Client: The target is a probable DNA metabolism protein from Geotoga petraea.

Target sequence: MLIKYDNTIEGFYCVLYYVYKNKIKPQDITFDQNTLFQTKTLRIKTIQKISDYIFDWLNKNFSKKVHKKVYYVFLSNLPNKEVFIIKYLNLINKFGEKLDKTYKSEVINVIKDYYKKVSFESHRFKGLIRFKELKNGYFYSIIEPDHNILPIISHHFSNRLTYENFIIHDTKRSFAYVHDNNIKDIVEIKNMDMNVDNFYSDDEFIFQEAWKIYHKHLSIKERYNPKLQRNFMPKRYWKNLTEF

Starting minibinder: HYDLKNMSIEDMKALAKKEFLAHKAAGLSNEKFKSDFLDIIEDYLELTKGTEDDKDELMDKMFSLGS

A model of the two together, with the target as the first chain:
């Protein structure tokens, strides 16, 4: 059975709710849309109340450390990551968190490996990111990470550049963190015809295209549309999943 | 086995150097050192309720050794 969702953390928590409520075995599902022999597709809609319930359930029934690993692996580029996370949670629930110490399970080793990959890449980008000051006073940076580290590094920089106007743009995934007096959130930048190889030659052009998309989302008419924030992580979750 | 709870950040940096040299003497890769030491950093931060800044400082030391 192929499961589809909106690829957000809230959507994934709704998937977890469905899987546990219906006692679905992880070997009976896939999230890989390239599967040649998919016979049934199930679409899981994101419901905020269900997402919040599962967030709290994970924190109550597992340590903050386990929940952080789940989130980091969810942000990773691990193929079929959702199945690995479900298997991991099932093993921890059955045998306890002592499994995070070296164990012979392939699932545990994959979870640990990808948690470390996300941790290492996030750390490298905290030190490697370079901002260019643009004509309107915004600081702008483009990144192309292997993993979806934007939620992690945006939280880091939001705490350290509190009074600056800045944008961190993941052009690989078409998302940007925007930090100014108006917004402090990740937004989706769709349909941008950008040549990323021109970044070092025309950063102002890339910024102006991203800025047009950002202002389209923030128009006064669009203030009544709650879709402004395309959250990989709600602000409520930031502190618990990106801090120690 | 060392008493991580009572170690300072500087003690942890000294431990990073000790663990790096031990890994090198054992013929283990720099990647293996970084993977193993990140586990120690995480345990330390949990025990001491360390900050993200503490993690970053220890990871800077780890990467300076295992690059």
């Amino acid at each position: 059975m192929l499961i589809k969702y909106d690829n957000t953390i809230e959507g994934f928590y709704c998937v977890l709710y469905y899987v546990y409520k219906n006692k679905i075995k992880p070997q009976d599902i896939t999230f890989d849309q390239n599967t040649l022999f998919q016979t049934k597709t199930l679409r899981i809609k994101t419901i905020q109340k269900i997402s919040d319930y599962i967030f709290d359930w994970l924190n109550k029934n597992f340590s903050k450390k386990v929940h952080k690993k789940v989130y980091y692996v969810f942000l990773s580029n691990l193929p079929n990551k959702e199945v690995f996370i479900i298997k991991y949670l099932n093993l921890i629930n059955k045998f306890g968190e002592k499994l995070d110490k070296t164990y012979k399970s392939e699932v545990i080793n994959v979870i640990k490996d990808y948690y470390k990959k996300v941790s290492f890449e996030s750390h490298r980008f905290k030190g490697l990111i370079r901002f260019k000051e643009l004509k309107n006073g915004y600081f702008y940076s483009i990144i192309e990470p292997d993993h979806n580290i934007l939620p992690i590094i945006s939280h880091h920089f939001s705490n350290r550049l509190t009074y600056e106007n800045f944008i961190i743009h993941d052009t690989k995934r078409s998302f940007a963190y925007v930090h100014d007096n108006n917004i402090k959130d990740i937004v989706e930048i769709k349909n941008m015809d950008m040549n990323v190889d021109n970044f070092y030659s025309d950063d102002e052009f890339i910024f102006q295209e991203a800025w047009k998309i950002y202002h389209k989302h923030l128009s006064i008419k669009e203030r009544y549309n709650p879709k402004l924030q395309r959250n990989f992580m709600p602000k409520r979750y930031w502190k618990n999943l990106t801090e120690f | 086995h060392y008493d991580l709870k009572n170690m300072s950040i500087e003690d942890m940096k000294a431990l990073a150097k000790k663990e790096f040299l031990a890994h090198k003497a054992a013929g283990l890769s720099n990647e293996k050192f970084k993977s193993d030491f990140l586990d120690i950093i995480e345990d330390y931060l949990e025990l001491t309720k360390g900050t993200e800044d503490d993690k970053d400082e220890l990871m800077d030391k780890m990467f300076s050794l295992g690059s």

Consultant: Every structure and outcome here is a computed prediction, with none of it measured.

Client: How does the binder mutant L38M+K55Y fare?

Consultant: It ranks better and becomes the running best. In helix 2, L38 rests against target K116 and F120, while M38 also reaches Y115 and S119. In helix 3, Y55 keeps the contact with target F244 and removes a positive charge near target K68. Binder E52 also gains a hydrogen bond to target H156. Fuller packing and less repulsion are both plausible causes.

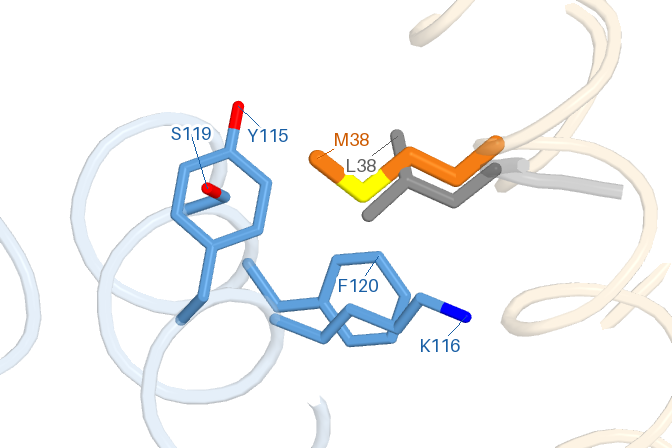
L38M is shown with target Y115, K116, S119 and F120, the old side chain in gray, the new one in orange and target residues in blue. Only one of the repeated predictions is pictured each time, with dashes for its possible hydrogen bonds; the discussion ignores those that don't recur across predictions.

Client: What about D56N+S64A, both in helix 3?

Consultant: This mutant ranks far worse, and its placement on the target is uncertain. D56 lies against target H123 and forms salt bridges with K126 and R160, which neutral asparagine cannot do. Binder S64 has no consistent contact, but this pair cannot apportion the blame.

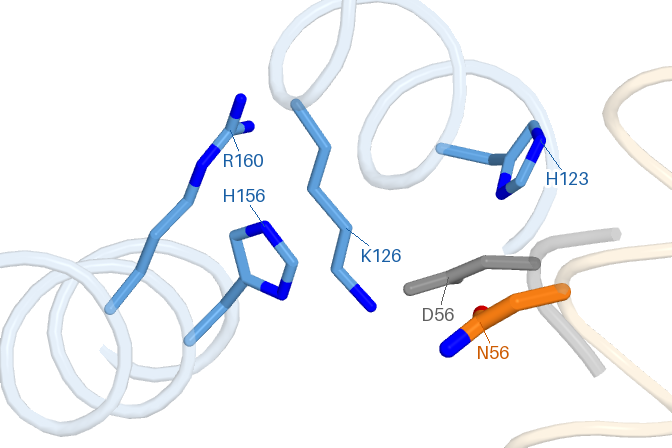
D56N is shown with target H123, K126, H156 and R160.

Client: And D39N+E46T+E52L?

Consultant: These mutations are predicted to destabilize the complex greatly, leaving no reliable binding arrangement. Binder D39 pairs with target K116, E46 grazes K65, and E52 engages K126, R160 and H156. Stripping acids from a binder that faces so many basic residues probably costs electrostatic attraction.

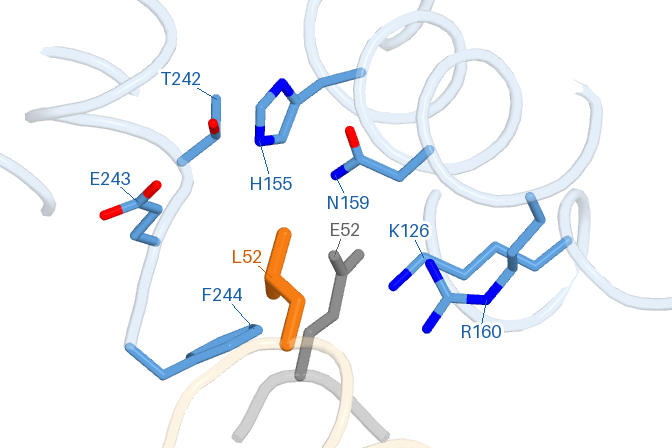
E52L, overlaid on the earlier design's pose, is shown with target K126, H155, N159, R160, T242, E243 and F244.

Client: What does D56N do alone?

Consultant: It ranks worse, so it is not kept. A hydrogen bond to target K126 replaces the aspartate's salt bridges and its contact with H123. Binder D60 gains a backbone hydrogen bond to target H123, apparently too little to compensate in this background.

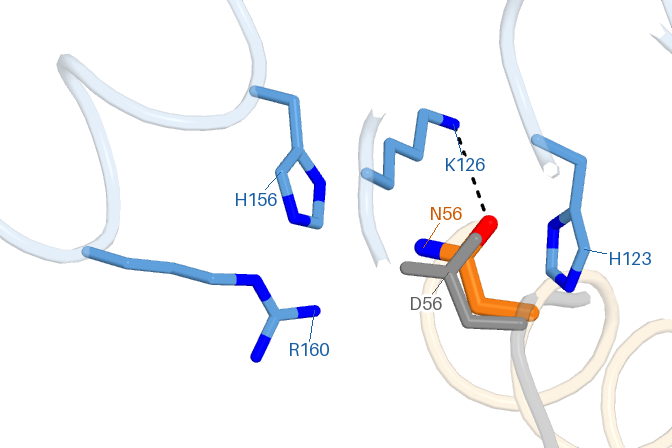
D56N is shown beside target H123, K126, H156 and R160.

Client: How about E42A+E46R+D60Q?

Consultant: Expect this one to hurt badly, with no dependable position for the binder. In helix 2, E42 lies against target Y115 and hydrogen bonds to it, a bond alanine's side chain cannot make. R46 would bring positive charge near target K65, and D60Q alters a hydrogen-bond partner of target H123. Any of these could contribute.

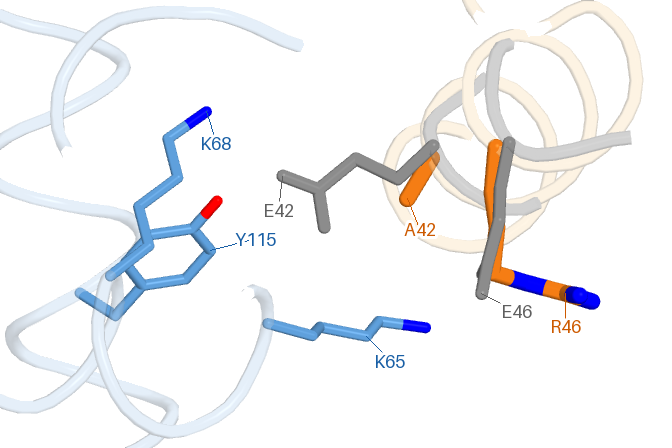
E42A and E46R, overlaid on the earlier design's pose, are shown with target K65, K68 and Y115.

Client: What happens with E31Q+D56Q+F63L?

Consultant: The mutant ranks far worse. Binder position 31 loses its faint contact with target F120. Q56 stays against target H123 and hydrogen bonds to H156, but gives up its salt bridges, while binder E52 loses its links to H156 and R160. F63 nestles among target F120, H123 and R124, whereas the smaller leucine only brushes F120 and H123. Both polar contacts and packing seem to suffer.

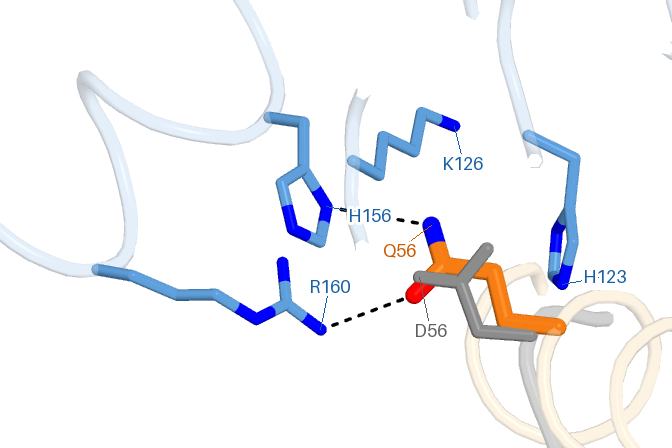
D56Q is shown with target H123, K126, H156 and R160.

Client: And E42R by itself?

Consultant: That single mutation is predicted to destabilize the complex severely, and the binder's placement becomes uncertain. It removes the glutamate that fits against target Y115 and puts a longer, positive side chain near target K65 and K68. Lost hydrogen bonding, repulsion or both may be responsible.

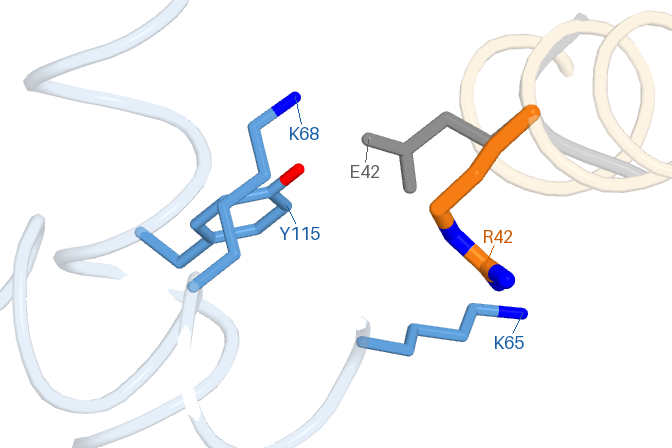
E42R, overlaid on the earlier design's pose, is shown with target K65, K68 and Y115.

Client: Where does D43Q+D53R land?

Consultant: It ranks far worse, with no trustworthy model of the complex. D43 in helix 2 forms salt bridges with target K65 and K101, and D53 in helix 3 pairs with target R160. Neutralizing the first and reversing the second probably weakens attraction along both helices.

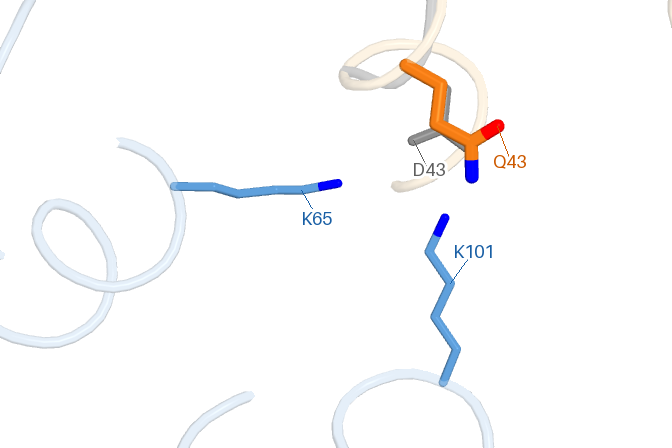
D43Q, overlaid on the earlier design's pose, is shown with target K65 and K101.

Client: What do you make of K17Y+K34M+D56N?

Consultant: It is expected to help, and all its mutations join the running best. Position 17, in helix 1, has no consistent target contact as either residue. In helix 2, M34 touches target F120 as lysine does, but offers an uncharged, hydrophobic side chain. N56 stays against target H123 without salt bridges. Since D56N alone ranks worse, the gain probably involves K17Y, K34M or both, perhaps by removing positive charge. The contacts alone do not explain it.

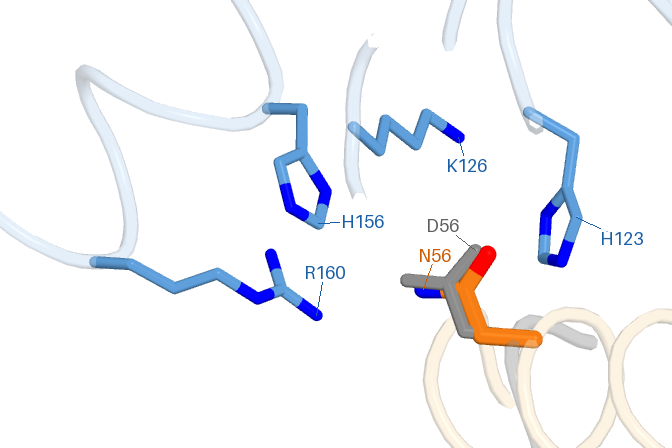
D56N is shown among target H123, K126, H156 and R160.

Client: How does D53G+N56R+M59F compare with that?

Consultant: It ranks far worse, and no clear binding mode emerges. Glycine removes the salt bridge to target R160 and may loosen helix 3. R56 would approach the like charges of target K126 and R160, while F59 puts a rigid ring where methionine fits against target F120 and H123. Their effects cannot be separated.

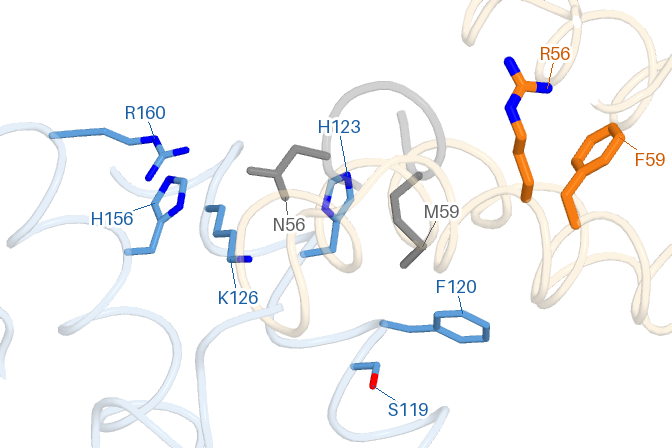
N56R and M59F, overlaid on the earlier design's pose, are shown with target S119, F120, H123, K126, H156 and R160.

Client: What about just M59Q?

Consultant: It is expected to hurt a great deal. Glutamine keeps touching target H123 and adds a hydrogen bond to it, but loses F120. Binder M38 also loses target Y115 and S119, and N56 loses H123, although E52 gains a hydrogen bond to the backbone of target F244. A hydrophobic side chain at 59 seems to help seat both helices.

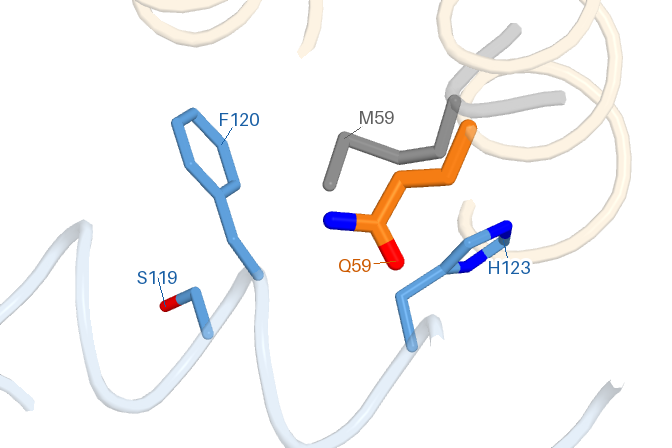
M59Q is shown with target S119, F120 and H123.

Client: And E42M+Y55L+F63A?

Consultant: A large destabilization of the complex is predicted, with the binding geometry left unresolved. Methionine cannot reproduce glutamate's hydrogen bond to target Y115, leucine removes the ring beside F244, and alanine gives up most of the bulk facing F120 and H123. The losses may add up.

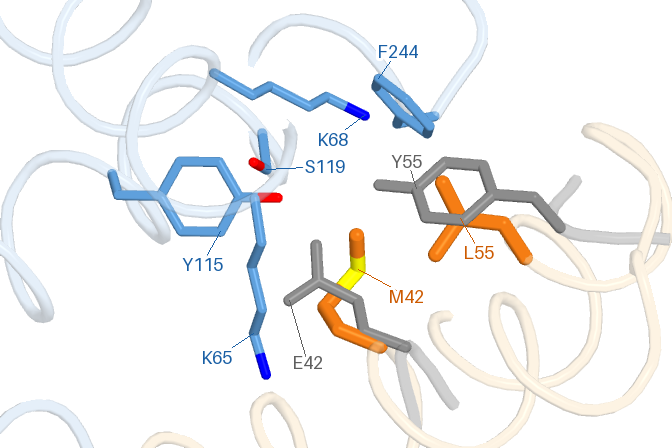
E42M and Y55L are shown with target K65, K68, Y115, S119 and F244.

Client: How does D43E+Y55F+F63M do?

Consultant: It ranks worse. E43 keeps the charge but loses the salt bridge to target K65, suggesting that side-chain length matters. F55 still meets target F244, and M63 contacts F120 and H123 while adding R124. The lost bridge is the most visible cost, though the other mutations may share responsibility.

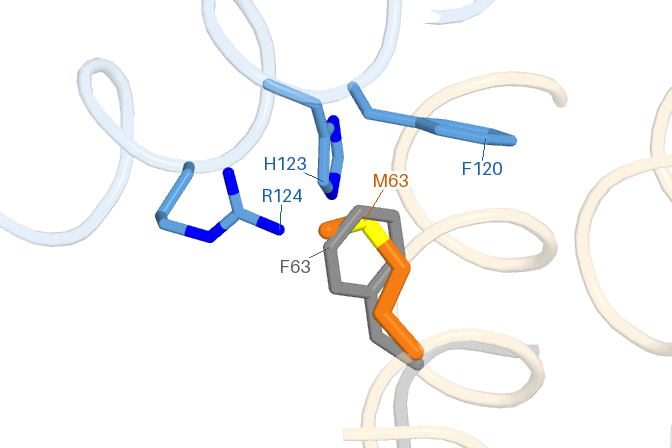
F63M is shown with target F120, H123 and R124.

Client: What is the outcome for D53N+M62F?

Consultant: The pair is expected to hurt considerably. N53 loses the salt bridge to target R160, while F62, also in helix 3, touches target F120 as methionine does. Elsewhere, binder M38, D43 and N56 lose target S119, K65 and H123 respectively, though E52 gains a hydrogen bond to the F244 backbone. The missing charge or the bulkier ring may shift the binder.

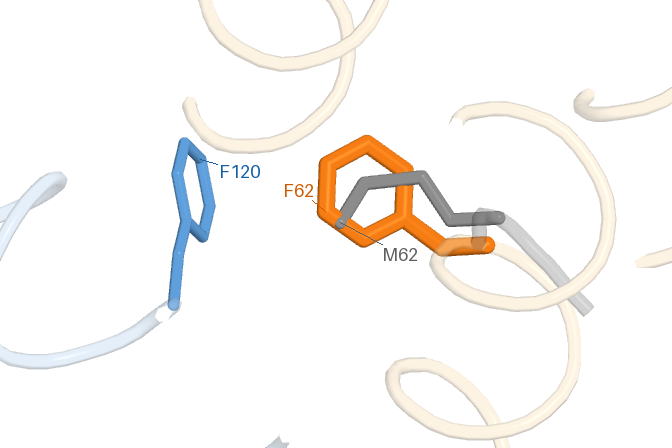
M62F is shown with target F120.

Client: And E42P+E52Q?

Consultant: This mutant ranks far worse and cannot be placed reliably. Proline removes the hydrogen bond to target Y115 and probably distorts helix 2. E52 touches target F244, hydrogen bonds to H156 and forms salt bridges with K126 and R160, bridges that glutamine cannot make.

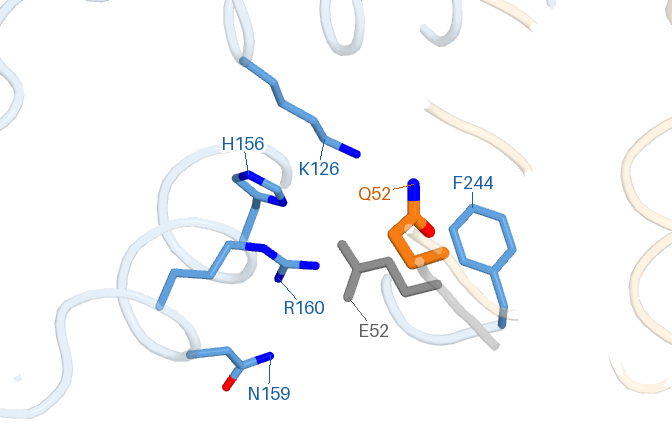
E52Q, overlaid on the earlier design's pose, is shown with target K126, H156, N159, R160 and F244.

Client: What does M38F do?

Consultant: It is predicted to stabilize the complex and becomes the running best. Phenylalanine meets the same target residues as methionine: Y115, K116, S119 and F120. The contacts do not reveal the gain, but a broad, rigid ring may fill this partly aromatic patch more snugly.

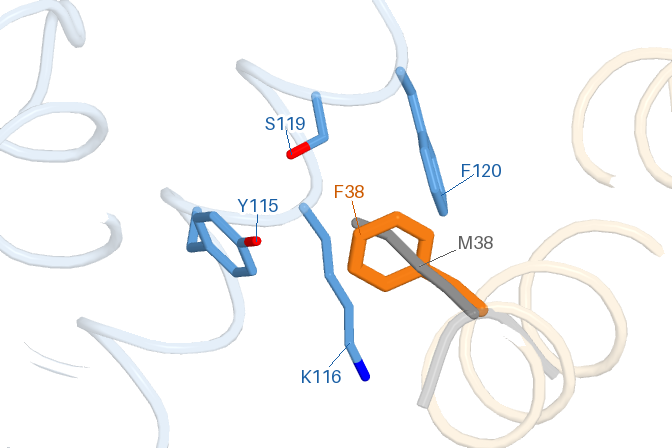
M38F is shown with target Y115, K116, S119 and F120.

Client: Which design is best overall?

Consultant: The one carrying K17Y+K34M+L38F+K55Y+D56N. It ranks far better than the start, and its interface is predicted with confidence.

Final sequence: HYDLKNMSIEDMKALAYKEFLAHKAAGLSNEKFMSDFFDIIEDYLELTKGTEDDYNELMDKMFSLGS

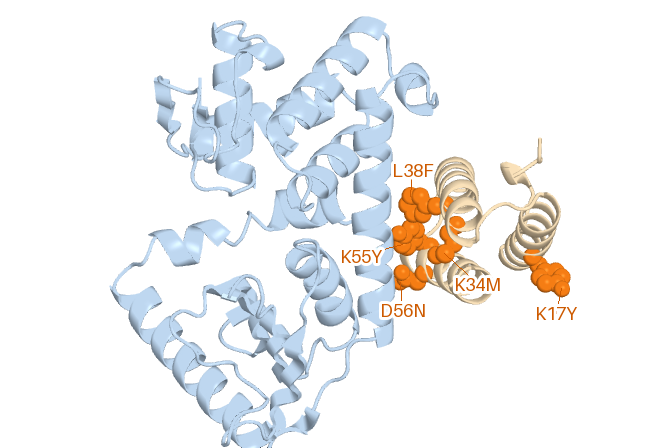
The whole final complex is shown with the target in pale blue, the binder in pale orange and side chains that differ from the start as orange spheres.

Client: So what does this target want from a binder?

Consultant: The predictions favor a hydrophobic center bordered by acids. Binder M34, F38, M59, M62 and F63 gather around target F120, with M59 and F63 also covering H123, and Y55 lies against target F244. Single mutations give the clearest support for phenylalanine at 38, methionine over glutamine at 59 and glutamate over arginine at 42, beside target Y115.

Around that center, they favor keeping binder D39 near target K116, D43 and E46 near K65, E52 and D53 toward K126 and R160, and D60 at H123, although this evidence comes from combined mutations. Binder S35 also hydrogen bonds to target K116. At 56, aspartate beats asparagine in a direct comparison, but asparagine is tolerated alongside Y17 and M34.

The predictions argue against positive charges facing the target's lysines and arginines, removing several acids at once and making position 59 polar. More tentatively, they disfavor shrinking F63 or putting proline or glycine into the binding helices.